# Fitting a minibinder to an arginine-rich face of a four-helix bundle

This site mixes long, positively charged arginines with tyrosine, methionine and leucine side chains. A binder has to cover the greasy surface without stranding those charges away from water or a polar partner. The target is a four-helix bundle protein from the Terrabacteria group, and the binder is an 83-residue helical miniprotein. All structures and outcomes here are computed, and no affinity has been measured.

Target sequence: MGKRGFEDLDCYKLALQVLREAYKLAERLPEHEKYGLASQLRRAATGVVLNIAEGYGRYHYLDSLRFYYMARGSLSEALSCFIACQTVGYNSEADLDRQRELAHRALQSLNGYIRYVRKQRQGQELFGNRPLRESDILYEFTDPESTSPEFTDPGRPR

Starting binder: DDIAREIAREIIEIADREIDRLPSPDEKKEAYRLLEAALDALEEEADEADVSSSDFSEINEILLRLADLIERFEELLEADDSQ

This is the structural model for those sequences.
Amino acid sequence: MGKRGFEDLDCYKLALQVLREAYKLAERLPEHEKYGLASQLRRAATGVVLNIAEGYGRYHYLDSLRFYYMARGSLSEALSCFIACQTVGYNSEADLDRQRELAHRALQSLNGYIRYVRKQRQGQELFGNRPLRESDILYEFTDPESTSPEFTDPGRPR
Amino acid sequence: DDIAREIAREIIEIADREIDRLPSPDEKKEAYRLLEAALDALEEEADEADVSSSDFSEINEILLRLADLIERFEELLEADDSQ
Repeated sequence: MGKRGFEDLDCYKLALQVLREAYKLAERLPEHEKYGLASQLRRAATGVVLNIAEGYGRYHYLDSLRFYYMARGSLSEALSCFIACQTVGYNSEADLDRQRELAHRALQSLNGYIRYVRKQRQGQELFGNRPLRESDILYEFTDPESTSPEFTDPGRPR
Repeated sequence: DDIAREIAREIIEIADREIDRLPSPDEKKEAYRLLEAALDALEEEADEADVSSSDFSEINEILLRLADLIERFEELLEADDSQ
């Protein structure tokens, strides 16, 4: 089993499913929506996928969180587009029910990952009064308990 | 009513002014603590909000501002601690 970074994230996989649903619907919209709902739907769904990937590549976890928050905003926008399509008759209620459930699963997965990222920062506070720094590594060189590598490194790039 | 959001916006305004004023170490620590508390509170609200609601969109926008300010104050505090 190969490790691919952000491609292995559950929220990324679910975002790709939202993207697929968005492009399938956009392809069926009438020509006069080409620069309207079809364009908006594709852009929003693409934003979910791209923002998750961008956040994963950031070195600072707070910078990552900003991209994950943008991905949540894009997800909300994508769902709004699905609802608008159903409201004007481009999308059936059954299709919307499926799309809403998919968006909810994507949101739950993304929120779980956001909590994981935030918890890593809080876990550093539990290891002491401040985050681990490179200068602390020199002190831990002489500390027998430091052989237990429970430290995370939010100060190092991800 | 969204008292947590109102408080978070107030904290953001205070933090924005403090950054421009070159805050003392104690002021930086207090601002960082308040920003973190606001972020934690709003994340709990975001977890409960419907993703299609205007509340979710508003909370998510405020979180973006909080994350930005927290990072900026964290950098200021890290510079102090390197002394």

Initially, binder helix 2 offers D40, E43 and D47 to target R118, R72 and R115, respectively. The following loop lies against target S76, L79 and L107, while helix 3 runs along target L62, R66, Y69 and R72. Substitutions always refer to the binder, and each variant is made from, and compared with, the running best.

## Helix 3 and the ridge around target Y69

With L63I and D68V, predicted binding is essentially unchanged. Isoleucine rests on target Y69 as leucine did, and valine packs against target R66, which the aspartate only grazed. The pose shifts and binder E36 gains a salt bridge to target R118, but the starting design remains the running best.

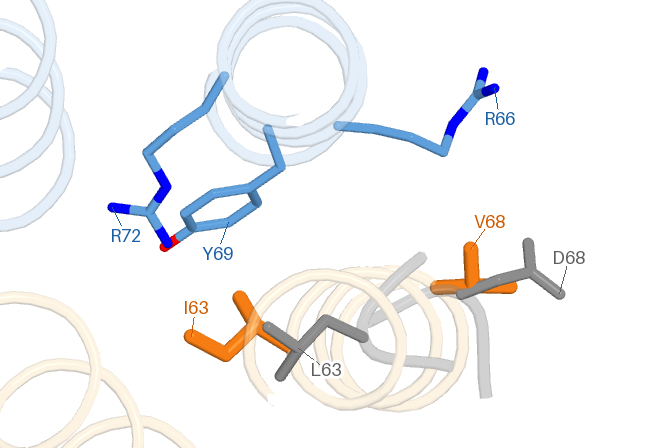
L63I and D68V near target R66, Y69 and R72, with old side chains gray, new ones orange and target residues blue. These views use one predicted model apiece and draw its polar contacts as dashes; the description keeps to bonds found in a majority of the models.

The variant carrying L64I and E71H is a better predicted binder and becomes the running best. Position 64 keeps its contacts with target R66, Y69 and M70. Histidine 71 gives up the glutamate's salt bridge to target R66, but removes a negative charge beside target D63 and packs against target H60 as well as L62. Relief of repulsion may help, although neither substitution is tested alone.

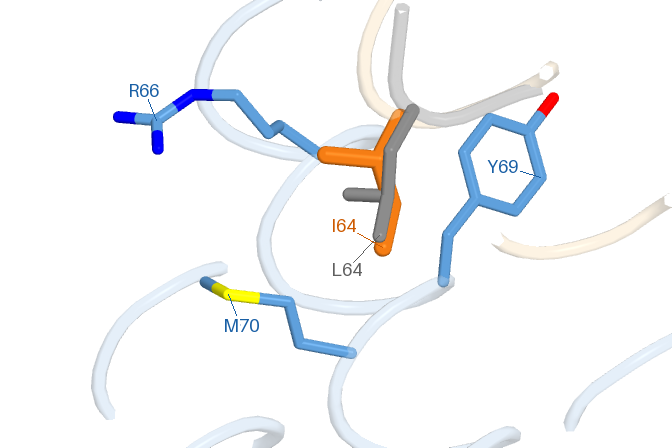
L64I beside target R66, Y69 and M70.

F56K with I64L is predicted to bind far worse, and no reliable pose emerges. Binder F56 had covered target R72 and S76. Since leucine 64 was tolerated in the starting design, the likelier culprit is lysine, which replaces a flat ring with a positive charge next to an arginine.

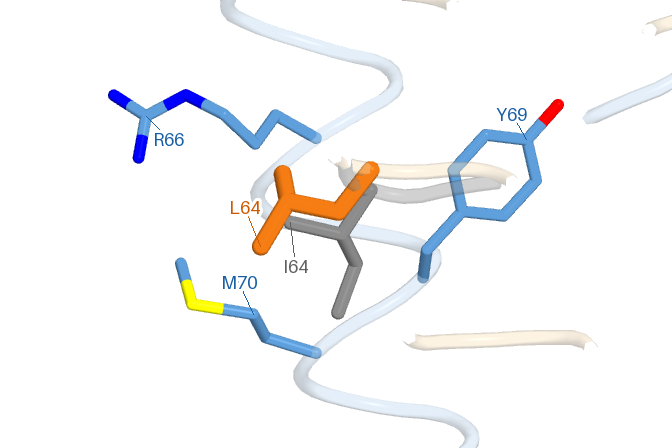
I64L laid onto the earlier design's pose, with target R66, Y69 and M70.

Combining E36D, L39A, N60D and E74K makes predicted binding much weaker, again without a dependable pose. Binder E36 had hydrogen-bonded to target Y61, E74 to target H60, and N60 to target R72 and the Y69 backbone; L39 made only glancing contact. Aspartate 60 cannot donate a hydrogen bond to a backbone carbonyl as asparagine can, but the blame could lie with any of these changes.

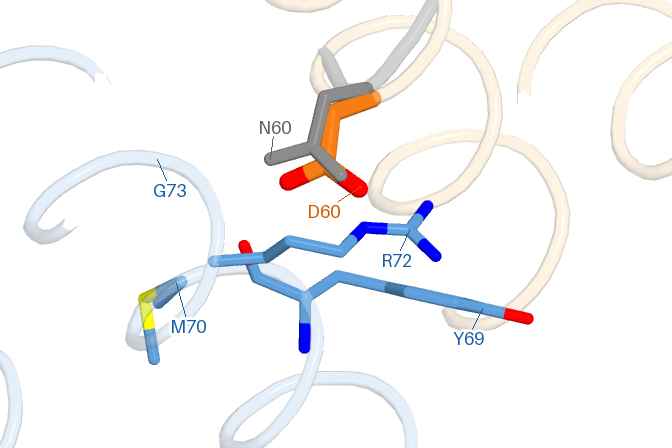
N60D laid onto the earlier design's pose, with target Y69, M70, R72 and G73.

K29R plus I64M gives a poorer predicted binder. Neither residue at position 29, in helix 2, touches the target consistently. Methionine 64 keeps target Y69 and M70 but loses R66 as the pose shifts, which may account for the decline.

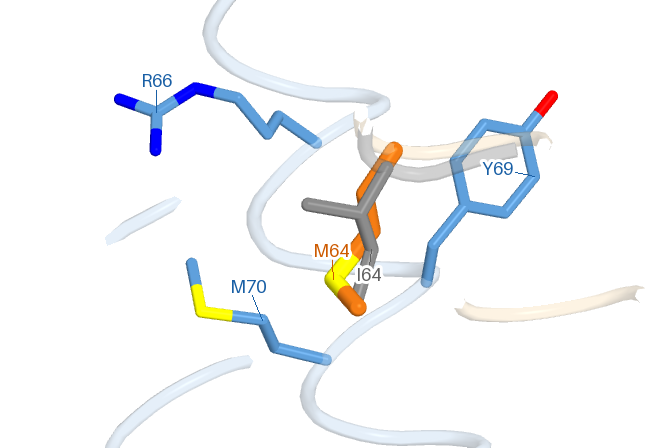
I64M beside target R66, Y69 and M70.

## The loop and the adjoining turns of helix 3

Predicted binding is stronger with V51L and I64W, and both enter the running best. In the loop, leucine 51 retains valine's contacts with target S76 and L107 and extends to L75, L79 and A103. Its longer side chain seems suited to this hydrophobic patch. Tryptophan 64 lies against target R66 and M70, giving up Y69; a broad ring is a plausible partner for both arginine and methionine. In the shifted pose, binder F56 regains target L107, while binder N60 loses Y69 but holds R72. The credit cannot be divided between the substitutions.

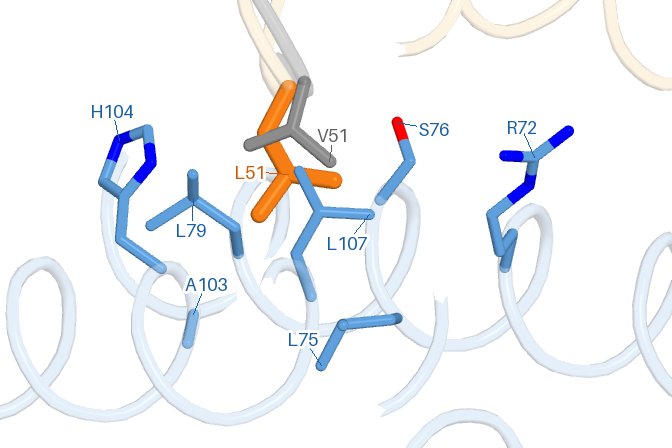
V51L, with the old binder laid onto the new pose, among target R72, L75, S76, L79, A103, H104 and L107.

A41L and L63Y together yield a much poorer predicted binder that cannot be placed with confidence. Binder A41 had no stable target contact, whereas L63 sat on target Y69. Tyrosine may be too bulky there, or leucine 41 may disturb the binder's own packing.

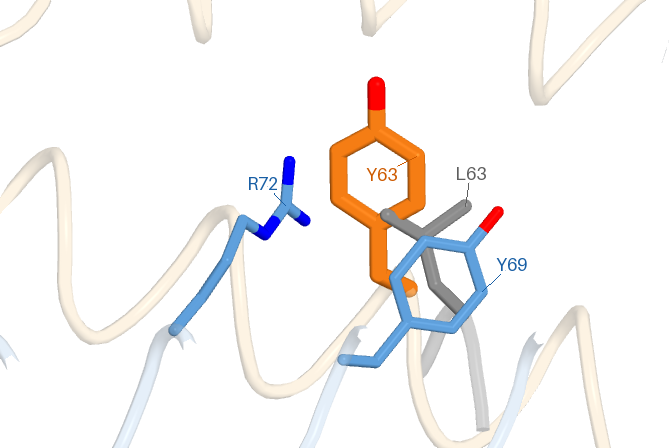
L63Y beside target Y69 and R72.

The F56W and A79E variant is predicted to bind far worse. Tryptophan meets the same target residues as phenylalanine, R72, S76 and L107, and position 79 stays out of contact. The pose moves, but the contacts do not explain so large a loss.

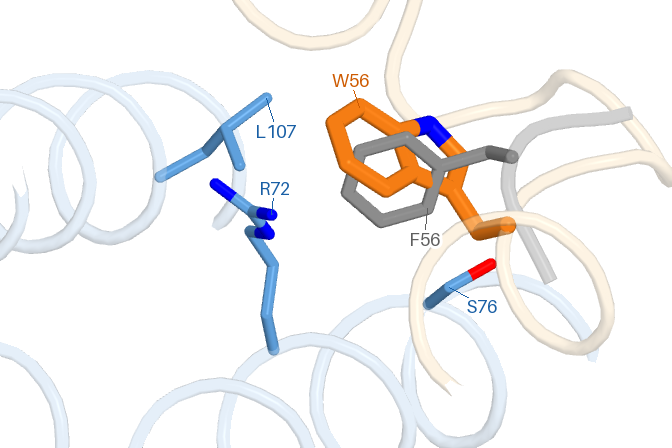
F56W against target R72, S76 and L107.

With R33K, E36D, N60H and L77F, predicted binding is much weaker and the pose is uncertain. Binder R33 and E36 had little or no contact, but N60 hydrogen-bonded to target R72 and L77 rested on target F127. Both of those positions receive larger rings, so crowding is one possible cause.

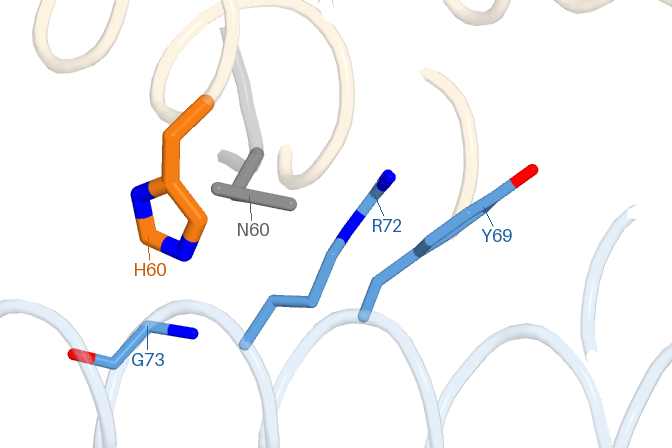
N60H near target Y69, R72 and G73.

## Along helix 2

The combination of E30D, L34K, E36N and L63F is a far poorer predicted binder. Positions 30 and 34 remain off the interface, while asparagine 36 trades a light touch on target Y61 for a hydrogen bond to R118. Phenylalanine 63 reaches target R72 as well as Y69, and binder E43 loses its hold on Y69, though it gains a salt bridge to target R118. The ring may be displacing a useful interaction, and lysine 34 could also unsettle the fold.

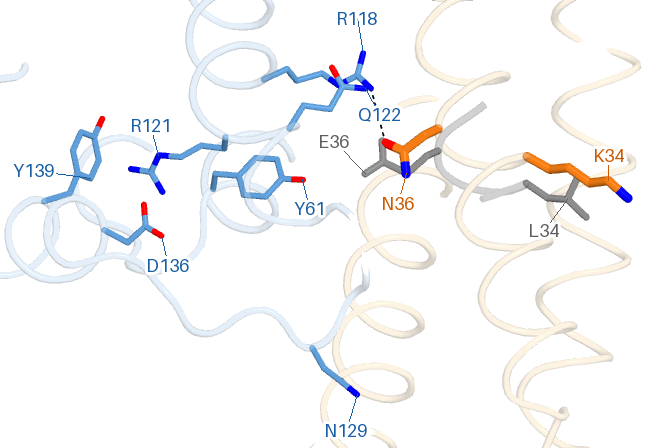
E36N and L34K with target Y61, R118, R121, Q122, N129, D136 and Y139.

E27Q with E36N is predicted to bind about equally well, so the running best stands. The new amides merely brush target P144 and Q122, respectively. This suggests that E36N was not the main problem in the preceding variant.

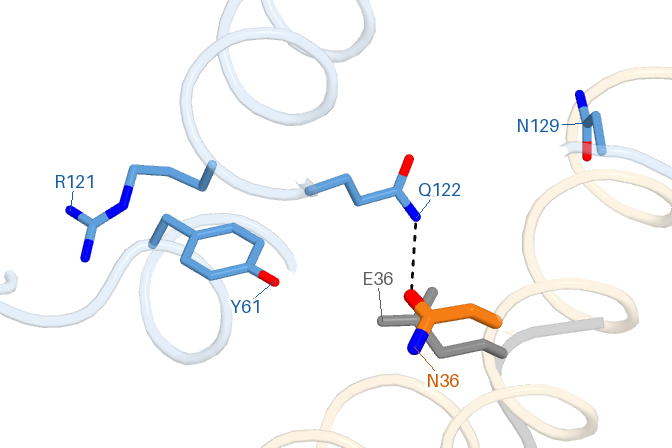
E36N near target Y61, R121, Q122 and N129.

## The loop backbone and the far end of the interface

I14E, A31S, S52G and D81R produce a better predicted binder, which takes over as the running best. Positions 14 and 31 make no lasting target contact. Serine 52 only skimmed the target, whereas glycine hydrogen-bonds through its backbone to target S76 and S80, perhaps because it lets the loop sit closer. Binder L51 loses its own bond to S76 but adds packing on target H104. Arginine 81 reaches the backbone of target L126, where aspartate had no partner, and binder Y32 and E74 gain hydrogen bonds to target Q124. Binder D68 loses a salt bridge to target R66. No single substitution can be credited.

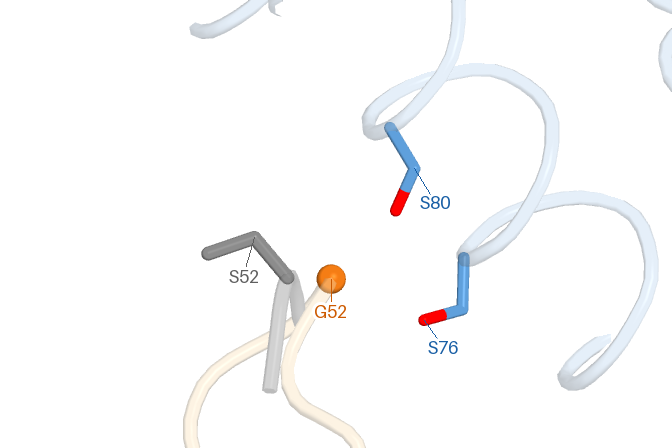
S52G, with the old binder laid onto the new pose, beside target S76 and S80.

Introducing H71P and R81H makes predicted binding far weaker. Proline loses the packing on target H60 and the hydrogen bond to target D63, and it probably distorts helix 3. The shorter histidine 81 no longer reaches target L126.

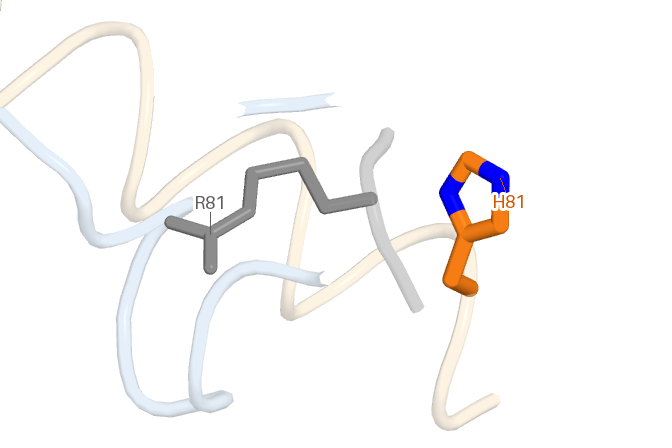
R81H, with the old binder laid onto the new pose and no target residue close enough to draw.

F56W, A67V, H71A and L77I give a variant predicted to bind much worse. Tryptophan 56 adds target G73, and valine 67 packs more fully around target L62, R66 and Y69. However, alanine 71 loses target H60 and D63, isoleucine 77 loses target L126 and F141, and binder G52 loses its bond to target S76. Extra bulk in the middle may be prying the ends loose.

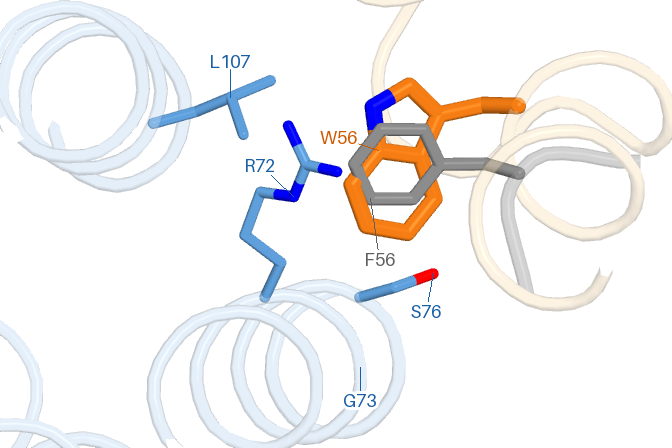
F56W against target R72, G73, S76 and L107.

K29W with L63W is a much poorer predicted binder, with no trustworthy pose. Binder K29 had rested on target F141 and L63 on target Y69. Either tryptophan could be too large, although this echoes the other aromatic substitutions at 63.

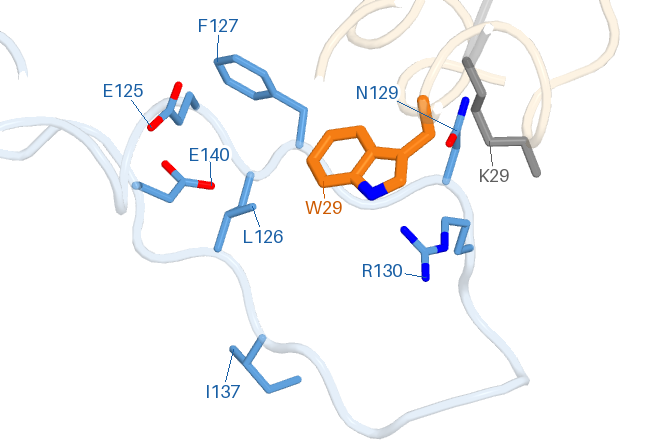
K29W near target E125, L126, F127, N129, R130, I137 and E140.

## The whole interface

The best design overall carries I14E, A31S, V51L, S52G, L64W, E71H and D81R. It is predicted to bind far better than the start, with a confidently modelled interface.

Final binder: DDIAREIAREIIEEADREIDRLPSPDEKKESYRLLEAALDALEEEADEADLGSSDFSEINEILWRLADLIHRFEELLEADRSQ

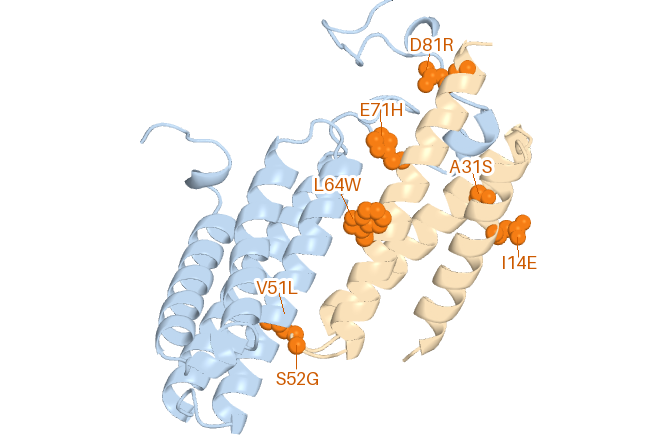
The final complex, with the target pale blue, the binder pale orange and side chains that differ from the start as orange spheres.

The predictions favor a binder that meets the target's R118, R72 and R115 with acids at 40, 43 and 47, though these positions were never varied. In the loop, they favor leucine 51 in the patch around target L75, L79 and L107, followed by glycine 52 for backbone hydrogen bonds.

Along helix 3, the preferred set is phenylalanine 56 and asparagine 60 at target R72, leucine or isoleucine 63 on target Y69, and tryptophan 64 over target R66 and M70. Histidine 71 sits beside target D63, while leucine 77 and arginine 81 engage the target loop around L126.

The changes to avoid are aromatics at 63, lysine or tryptophan at 56, aspartate or histidine at 60, and proline or alanine at 71. Each appears only alongside other substitutions, so these cautions are inferences from variants with much weaker predicted binding.